# Fitting a minibinder to the ATP synthase delta subunit

The surface covered here is broad. At the outset, a 66-residue minibinder rests its first two helices on a largely hydrophobic patch in the target's C-terminal half, while its long loop and third helix cover aromatic, aliphatic and charged residues in the N-terminal half. The target is ATP synthase subunit delta from a Prevotellaceae bacterium. Every structure and outcome below is computed, and none rests on a binding measurement.

Target sequence: MNTGIVAARYAKALLYFATQNGEAELVYAEMQQLDRNFRELQALRNIPNNPILDNAQKNAIITEAARLNDDSEVSNSTKRFIQLVVSKGRAEMFPFMATSFLNAYEHQHHLTRAYLTTAEAVAPEIRERMLKLIRKRTGNTVQLHVQTAPELKAGFILTYDDYRVDASLQGQLRQLRRNWN

Starting binder: MKMSLKEELIAFAEELGLGDQAEEIYEKAERNPHYPYEDAPSSDEEENLSPRSRKVLKFIRRILGE

Computed backbone of the complex, before any changes:
Amino acid sequence: MNTGIVAARYAKALLYFATQNGEAELVYAEMQQLDRNFRELQALRNIPNNPILDNAQKNAIITEAARLNDDSEVSNSTKRFIQLVVSKGRAEMFPFMATSFLNAYEHQHHLTRAYLTTAEAVAPEIRERMLKLIRKRTGNTVQLHVQTAPELKAGFILTYDDYRVDASLQGQLRQLRRNWN
Amino acid sequence: MKMSLKEELIAFAEELGLGDQAEEIYEKAERNPHYPYEDAPSSDEEENLSPRSRKVLKFIRRILGE
């Protein structure tokens, strides 16, 4: 079974469910928080496939990772979705489901989430030029996340929507090394 | 005066140090439905985490008995 198709179906169901409950915007924020935690935490990425944890433990951890702040409850729509996914034995698909939901919501709302990674910190002028470029290309409101990774050596990696460009020296050197070995 | 997205990205790559090779490297751009966090950190350093992420990490450790 294709993980992307299954994840997209679960994500569309969540979007419909959250919309019916008047919680779509809240669930969007919670899926953004979950996406950030999956990106930042190796410990969280290991949870879906941990064979020792039971469903209640997986539910508790993933729900906590979706929480917006210490004083708020996770929305009913998100809690029920996590329970459903875990109960179906599909927790390992959660990273794909979270990003698929963000993509579906963003497409519906004309938003673009973009990531720019460079070898060195970029001047605010360069950040703004990239923002304008993506706005012009997509016609959308753009959330641009900029980060540095010196291992790139030079150039950049740009990701937005389902588009990824590795225009870095690291990427070029990696390909040359692979071809010689 | 009017530049395509491709031309703008090539120009950015040249400005950021790729020189003449930017166009060839850009042509390898691809759409891919891959695991969304493949470039993510391989370990958890608490000083590098946001406050919210630190609390999630501590919660995970509590559940795991660590």
């Amino acid at each position: 079974m294709n993980t992307g198709i299954v994840a997209a179906r679960y994500a569309k169901a969540l979007l419909y469910f959250a919309t019916q409950n008047g919680e779509a915007e809240l669930v969007y924020a919670e899926m953004q928080q979950l996406d950030r935690n999956f990106r930042e935490l190796q410990a969280l990425r290991n949870i879906p496939n941990n064979p020792i944890l039971d469903n209640a433990q997986k539910n508790a951890i993933i729900t906590e990772a979706a929480r917006l702040n210490d004083d708020s409850e996770v929305s009913n729509s998100t809690k029920r979705f996590i329970q459903l996914v875990v109960s179906k034995g599909r927790a390992e698909m959660f990273p794909f489901m979270a990003t698929s939901f963000l993509n579906a919501y963003e497409h519906q709302h004309h938003l673009t989430r973009a990531y720019l990674t460079t070898a060195e910190a970029v001047a605010p002028e360069i950040r703004e030029r990239m923002l304008k470029l993506i706005r012009k290309r997509t016609g959308n409101t753009v959330q641009l996340h900029v980060q540095t990774a010196p291992e790139l050596k030079a150039g950049f990696i740009l990701t937005y929507d389902d588009y990824r460009v590795d225009a870095s020296l690291q990427g070029q050197l990696r390909q040359l090394r692979r071809n010689w070995n | 005066m009017k530049m395509s997205l491709k031309e703008e990205l090539i120009a950015f790559a040249e400005e950021l140090g790729l020189g003449d090779q930017a166009e060839e490297i850009y042509e390898k751009a691809e759409r891919n439905p891959h695991y969304p966090y493949e470039d993510a950190p391989s370990s958890d350093e608490e000083e590098n985490l946001s406050p919210r992420s630190r609390k999630v990490l501590k919660f995970i450790r509590r559940i795991l008995g660590e």

Each step makes one or more mutations in the binder and is compared with the parent, the best design up to that point.

## 1. L5P + E15K + P36W

This variant ranks lower than the parent. No reliable binding arrangement emerges for it. In the parent, the binder's Leu5 lies against target Leu133 and Arg137, its Glu15 forms a salt bridge with target Arg129, and its Pro36 sits on target Pro95, Phe96 and Thr99. A helix-disrupting proline, a reversed charge and a bulky indole could each be responsible.

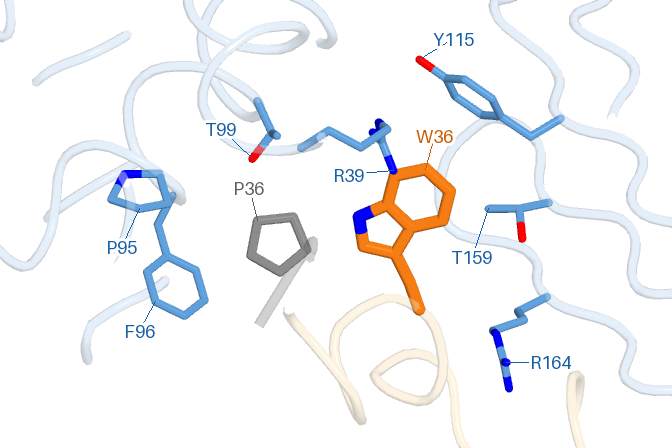
P36W overlaid on the parent's pose near target Pro95, Phe96 and Thr99, with the old side chain gray, the new one orange and target residues blue. The close-ups each come from a single predicted structure, whose polar contacts are dashed; the text follows the consensus of the predictions, so the two can differ.

## 2. R52E

R52E underperforms in silico. The binder's Arg52, in helix 3, forms salt bridges with target Glu64 and Asp70, although target Arg67 is also close. Glutamate would face those acids with a like charge, which may explain why the variant cannot be placed with confidence.

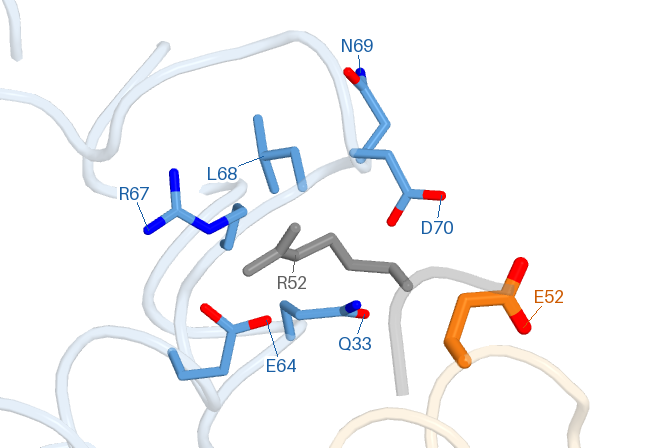
R52E beside target Glu64, Arg67 and Asp70.

## 3. I60W

The mutation is predicted to be harmful. The binder's Ile60, also in helix 3, nestles among target Ala43, Leu44 and Ile61. With tryptophan the binding mode becomes uncertain, suggesting that this hydrophobic spot is too small for the ring.

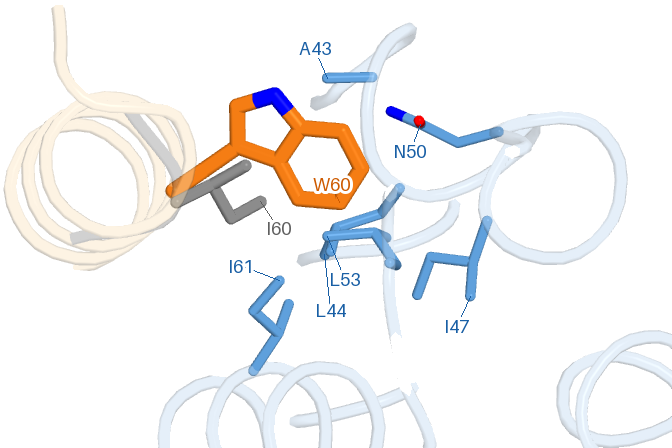
I60W among target Ala43, Leu44 and Ile61.

## 4. E15Y + R52E

Together these rank worse, and the model finds no dependable placement. Tyrosine cannot keep the binder's salt bridge to target Arg129, but R52E alone already has this effect, so the contribution of E15Y is unknown.

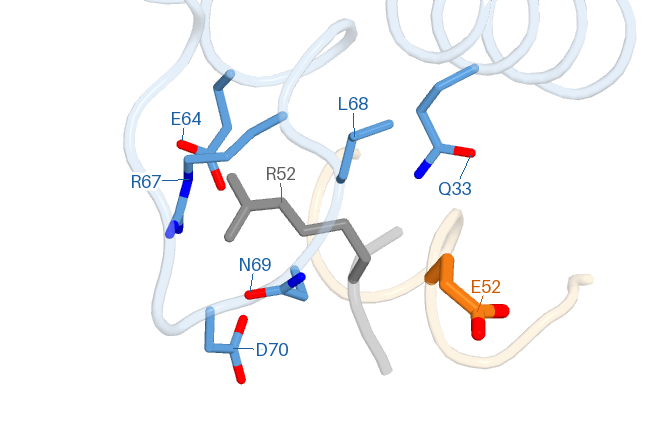
R52E with target Glu64, Arg67 and Asp70 nearby.

## 5. L5P + Y35F

The pair is predicted to be harmless but brings no gain, so the parent stays. The binder's Pro5 keeps target Arg137 and loses Leu133. In the loop, Phe35 retains target Phe96 but gives up the tyrosine's contacts with target Arg45 and Pro95. Since proline is tolerated here, it seems unlikely to explain step 1 by itself.

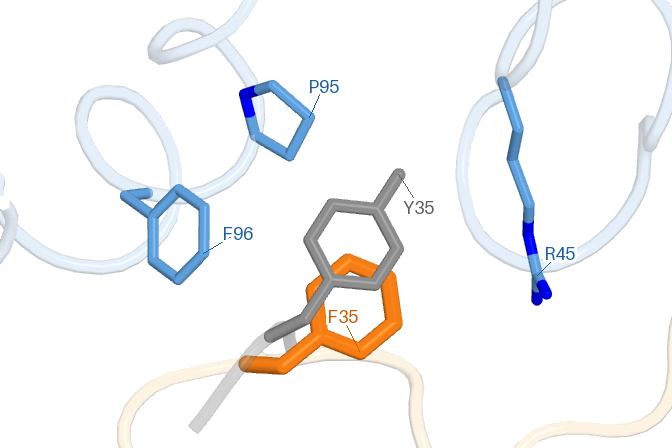
Y35F next to target Arg45, Pro95 and Phe96.

## 6. L9F + I10K + S53A

This combination outperforms the parent in silico by a wide margin and replaces it. The binder settles differently, with helix 1 leaving the C-terminal patch. Where its Leu9 touched target Leu133 and Phe156, Phe9 now meets target Arg9, Tyr10 and Ala13. The binder's Phe12 finds target Tyr10 and Phe81, and its Glu8 pairs with target Arg90.

Position 10 has no lasting target contact before or after. The binder's Ala53 gives up serine's hydrogen bonds to target Asn37 and Glu40 and rests against target Glu40 and Leu41. The new aromatic cluster is a plausible source of the gain, but no single mutation can be credited.

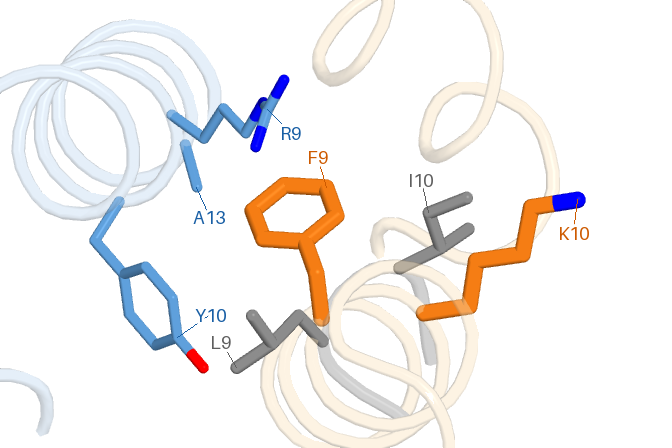
L9F and I10K, with the old binder overlaid on the new pose, near target Arg9, Tyr10 and Ala13.

## 7. E8F + A53S

The variant ranks lower. Binder position 8 trades its salt bridge with target Arg90 for contacts with target Leu133, Ile134, Arg137, Leu158 and Tyr160. Ser53 regains its hydrogen bonds, but the binder's Phe9 loses its site as helix 1 returns to the C-terminal patch. An extra hydrophobic side chain may favor that competing arrangement.

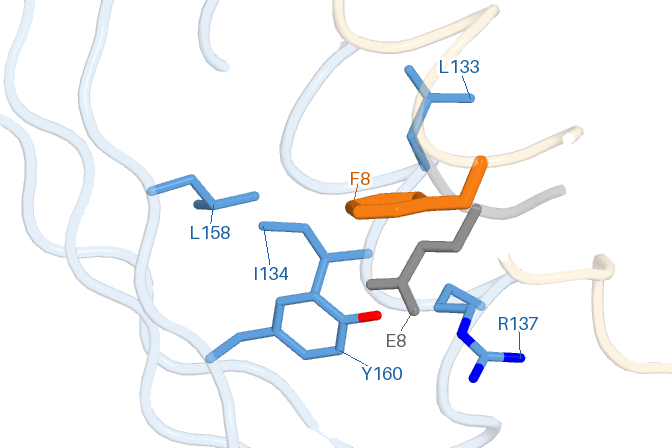
E8F in the variant's pose, beside target Leu133, Ile134, Arg137, Leu158 and Tyr160.

## 8. F9Y + F59E

These mutations are predicted to be harmful. The binder's Tyr9 keeps the same neighbors as phenylalanine, though the hydrogen bond from binder Glu24 to target Tyr16 disappears. In helix 3, Phe59 covered target Ala60, Ile61 and Glu64, whereas glutamate touches only Glu64. Lost hydrophobic contact and charge repulsion are likely costs, but the tyrosine may contribute too.

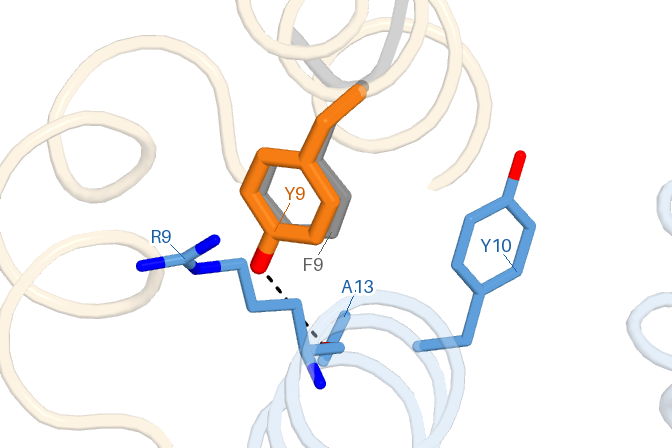
F9Y against target Arg9, Tyr10 and Ala13.

## 9. D39N + A40I

The ranking hardly changes, and the parent is kept. Neutralizing the binder's Asp39 removes a salt bridge to target Arg164 and a contact with target Ile157. Its neighbor Ile40 keeps a backbone hydrogen bond to target Arg45 but loses alanine's contact with target Arg39. These loop contacts appear dispensable.

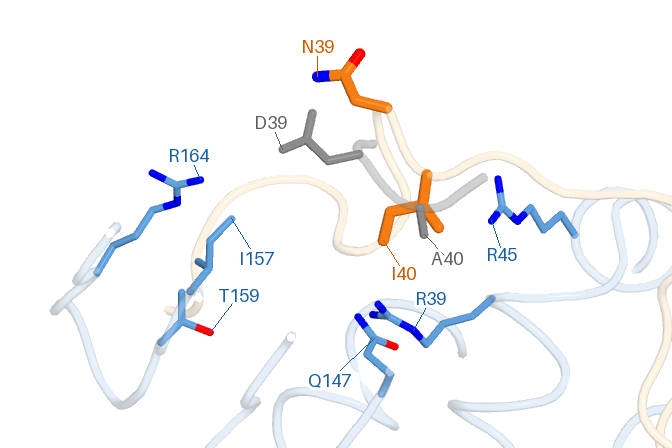
D39N and A40I near target Arg39, Arg45, Ile157 and Arg164.

## 10. R52E

On the current parent, R52E ranks higher and is carried forward. The binder loses its salt bridges to target Glu64 and Asp70, and Glu52 only grazes target Gln33 and Asn37. The loop adjusts, with binder Pro41 replacing Ala40 as the backbone partner of target Arg45.

Relief of repulsion from target Arg67 might help, but that neighbor was also present in step 2, so the contacts do not explain the reversal. A mutation's predicted effect can depend on the rest of the binder.

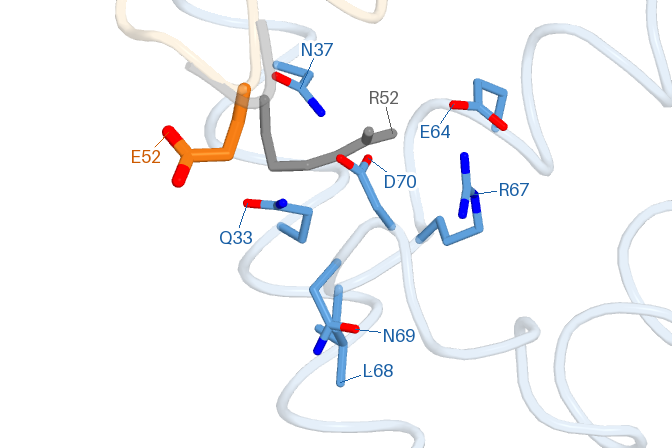
R52E near target Gln33, Asn37, Glu64, Arg67 and Asp70.

## 11. F9V + E24A + V56I

This trio ranks far worse. It yields no trustworthy model of the complex. Valine removes the ring that lay on target Tyr10, alanine removes helix 2's hydrogen bond to target Tyr16, and isoleucine adds bulk in helix 3 against target Leu41 and Ala65. Their individual costs cannot be separated.

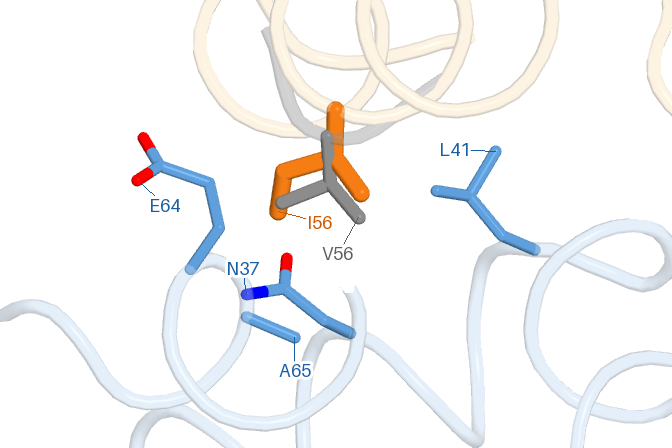
V56I beside target Leu41 and Ala65.

## 12. F9W + E15V

The pair underperforms badly in silico. The binder's Glu15 had touched target Leu84 and paired with target Lys88; valine instead meets target Arg129, Met130 and Leu133. Binder Trp9 moves to target Leu158 and Val165, and Phe12 loses its aromatic partners. As in step 7, swapping a helix 1 acid for a hydrophobic residue accompanies a return to the C-terminal patch, although the larger ring could also be the cause.

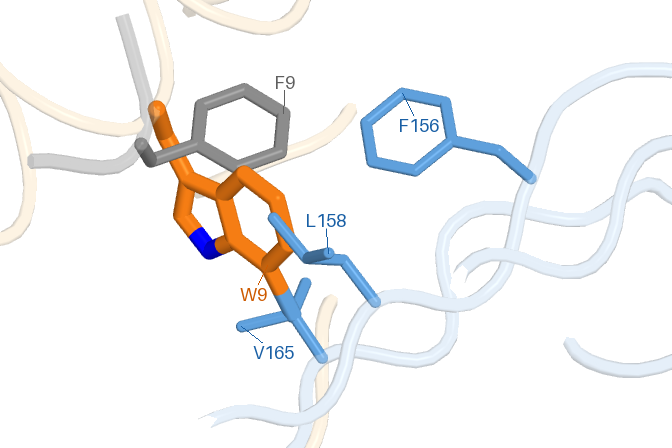
F9W in the variant's pose, near target Phe156, Leu158 and Val165.

## 13. L5V + F9Y

This variant ranks lower than the parent. The binder's Leu5 only brushed target Met1 and Arg90, and valine contacts target Val6 instead. Binder Tyr9 holds target Arg9 and Tyr10 but loses Ala13. The hydrogen bond to target Tyr16 vanishes, as in step 8, hinting that the added hydroxyl disturbs the fit, though F9Y is never tested alone.

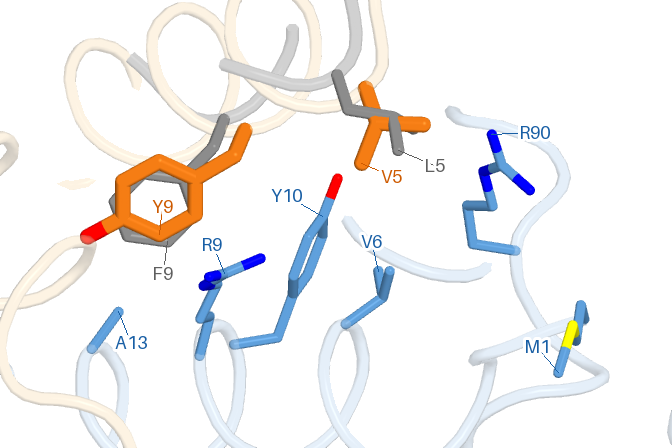
L5V and F9Y near target Met1, Val6, Arg9, Tyr10 and Ala13.

## 14. A29E + S42E

These loop mutations are predicted to be helpful, and the variant becomes the parent. The binder's Glu29 keeps alanine's contacts with target Ala8 and Arg9 and adds a backbone hydrogen bond to that arginine, as does binder Tyr26. Glu42 forms a backbone hydrogen bond with target Gln42, which serine scarcely reached. Neither glutamate makes a salt bridge, so the gain may come from a better-seated backbone.

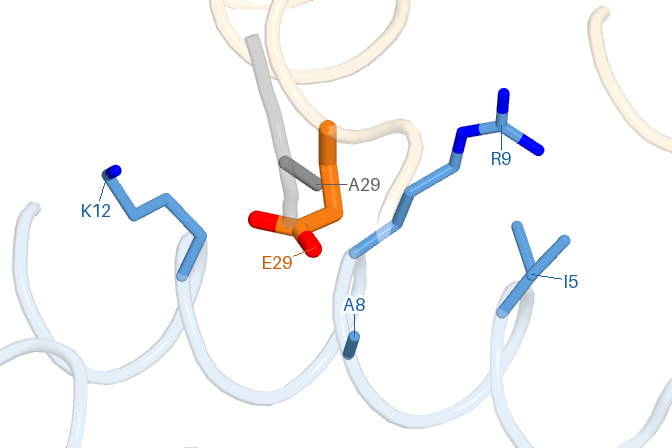
A29E near target Ile5, Ala8, Arg9 and Lys12.

## 15. I25T + E29Y + R31Y

The combination ranks much lower. The binder's Ile25, in helix 2, had lain against target Lys12 and Tyr16; threonine instead pairs through its backbone with target Asp166. Binder Tyr29 leaves target Arg9 for target Asp162, Tyr163 and Arg164, while position 31 goes from marginal contact to nothing steady. Helix 1 also moves to the C-terminal patch, perhaps because helix 2 and the loop have lost their hold on the target's first helix.

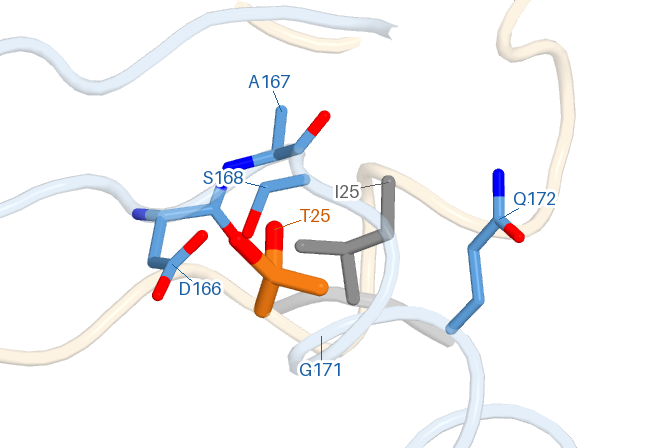
I25T in the variant's pose, beside target Asp166 and Ala167.

## 16. F12A + E15W + A53R

This set is predicted to be harmful. Shrinking the binder's Phe12 loses target Phe81 and Val85. Its Trp15 still touches target Arg80 and Leu84 but cannot form glutamate's salt bridges with target Arg80 and Lys88.

The binder's Arg53 gains a salt bridge to target Glu40 and hydrogen bonds to target Gln33 and Asn37. However, it sits near the like-charged target Arg36, and binder Ser50 loses its bonds to Glu40. The new polar contacts apparently fail to offset the losses.

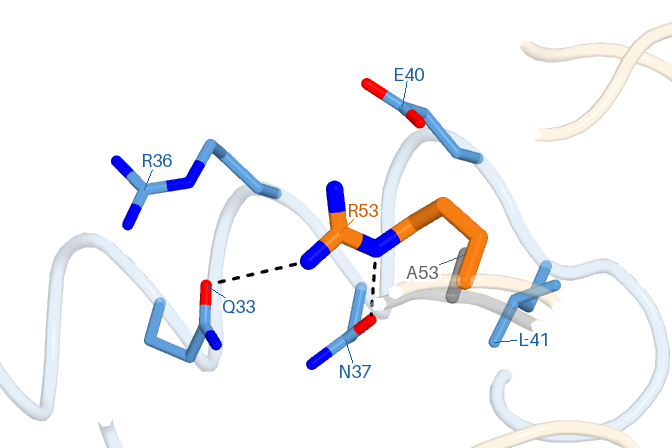
A53R among target Gln33, Arg36, Asn37 and Glu40.

## 17. Y37K

Y37K underperforms in silico. The binder's Tyr37, in the loop, hydrogen-bonds to target Asp35 and lies among target Phe38, Arg39, Arg45 and Pro95. Lysine makes no lasting contact, and binder Tyr35 and Pro36 also let go of target Pro95. The ring probably anchors this stretch, where a flexible positive side chain would be poorly suited to the nearby arginines.

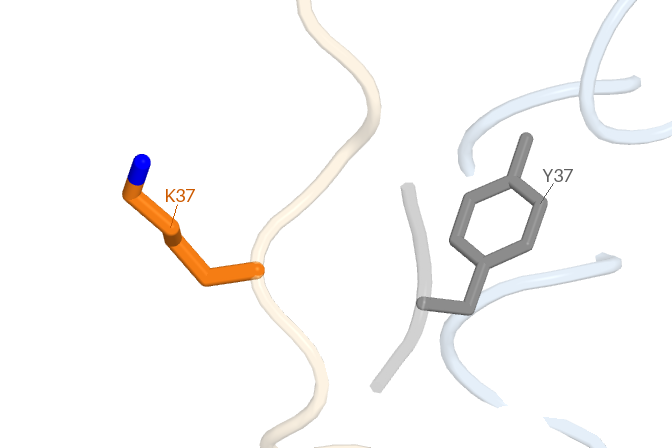
Y37K, with the old binder overlaid on the new pose and no target residue close enough to draw.

## What this target wants from a binder

The best design comes from step 14 and carries L9F + I10K + A29E + S42E + R52E + S53A. It ranks far better than the starting binder, and its interface is predicted with confidence.

Final binder: MKMSLKEEFKAFAEELGLGDQAEEIYEKEERNPHYPYEDAPESDEEENLSPEARKVLKFIRRILGE

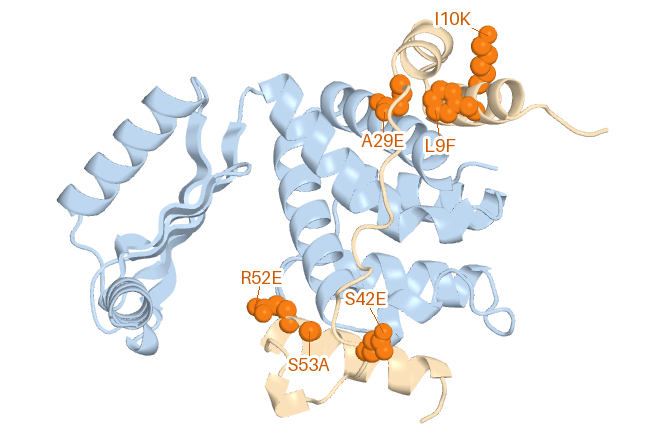
The final complex, with the target pale blue, the binder pale orange and side chains that differ from the start as orange spheres.

The predictions favor placing helix 1 on the target's N-terminal helices. Binder Phe9 and Phe12 supply rings around target Tyr10 and Phe81, flanked by Glu8 and Glu15, which pair with target Arg90, Arg80 and Lys88. Binder Glu24 and Ile25 hold target Tyr16. Most of these preferences are inferred from combined mutations.

In the loop, the models favor binder Tyr37 for both its ring and its hydroxyl, with Pro36 on target Phe96 and glutamates at 29 and 42. Helix 3 appears to need hydrophobic Phe59 and Ile60 around target Ile61, and a small residue at 53. Glu52 is helpful only in the later background.

The predictions argue against lysine at binder position 37 and tryptophan at 60. They also disfavor variants that replace Phe9, shrink Phe12, put an acid at 59, or swap Glu8 or Glu15 for hydrophobic residues, especially those that return helix 1 to the C-terminal patch.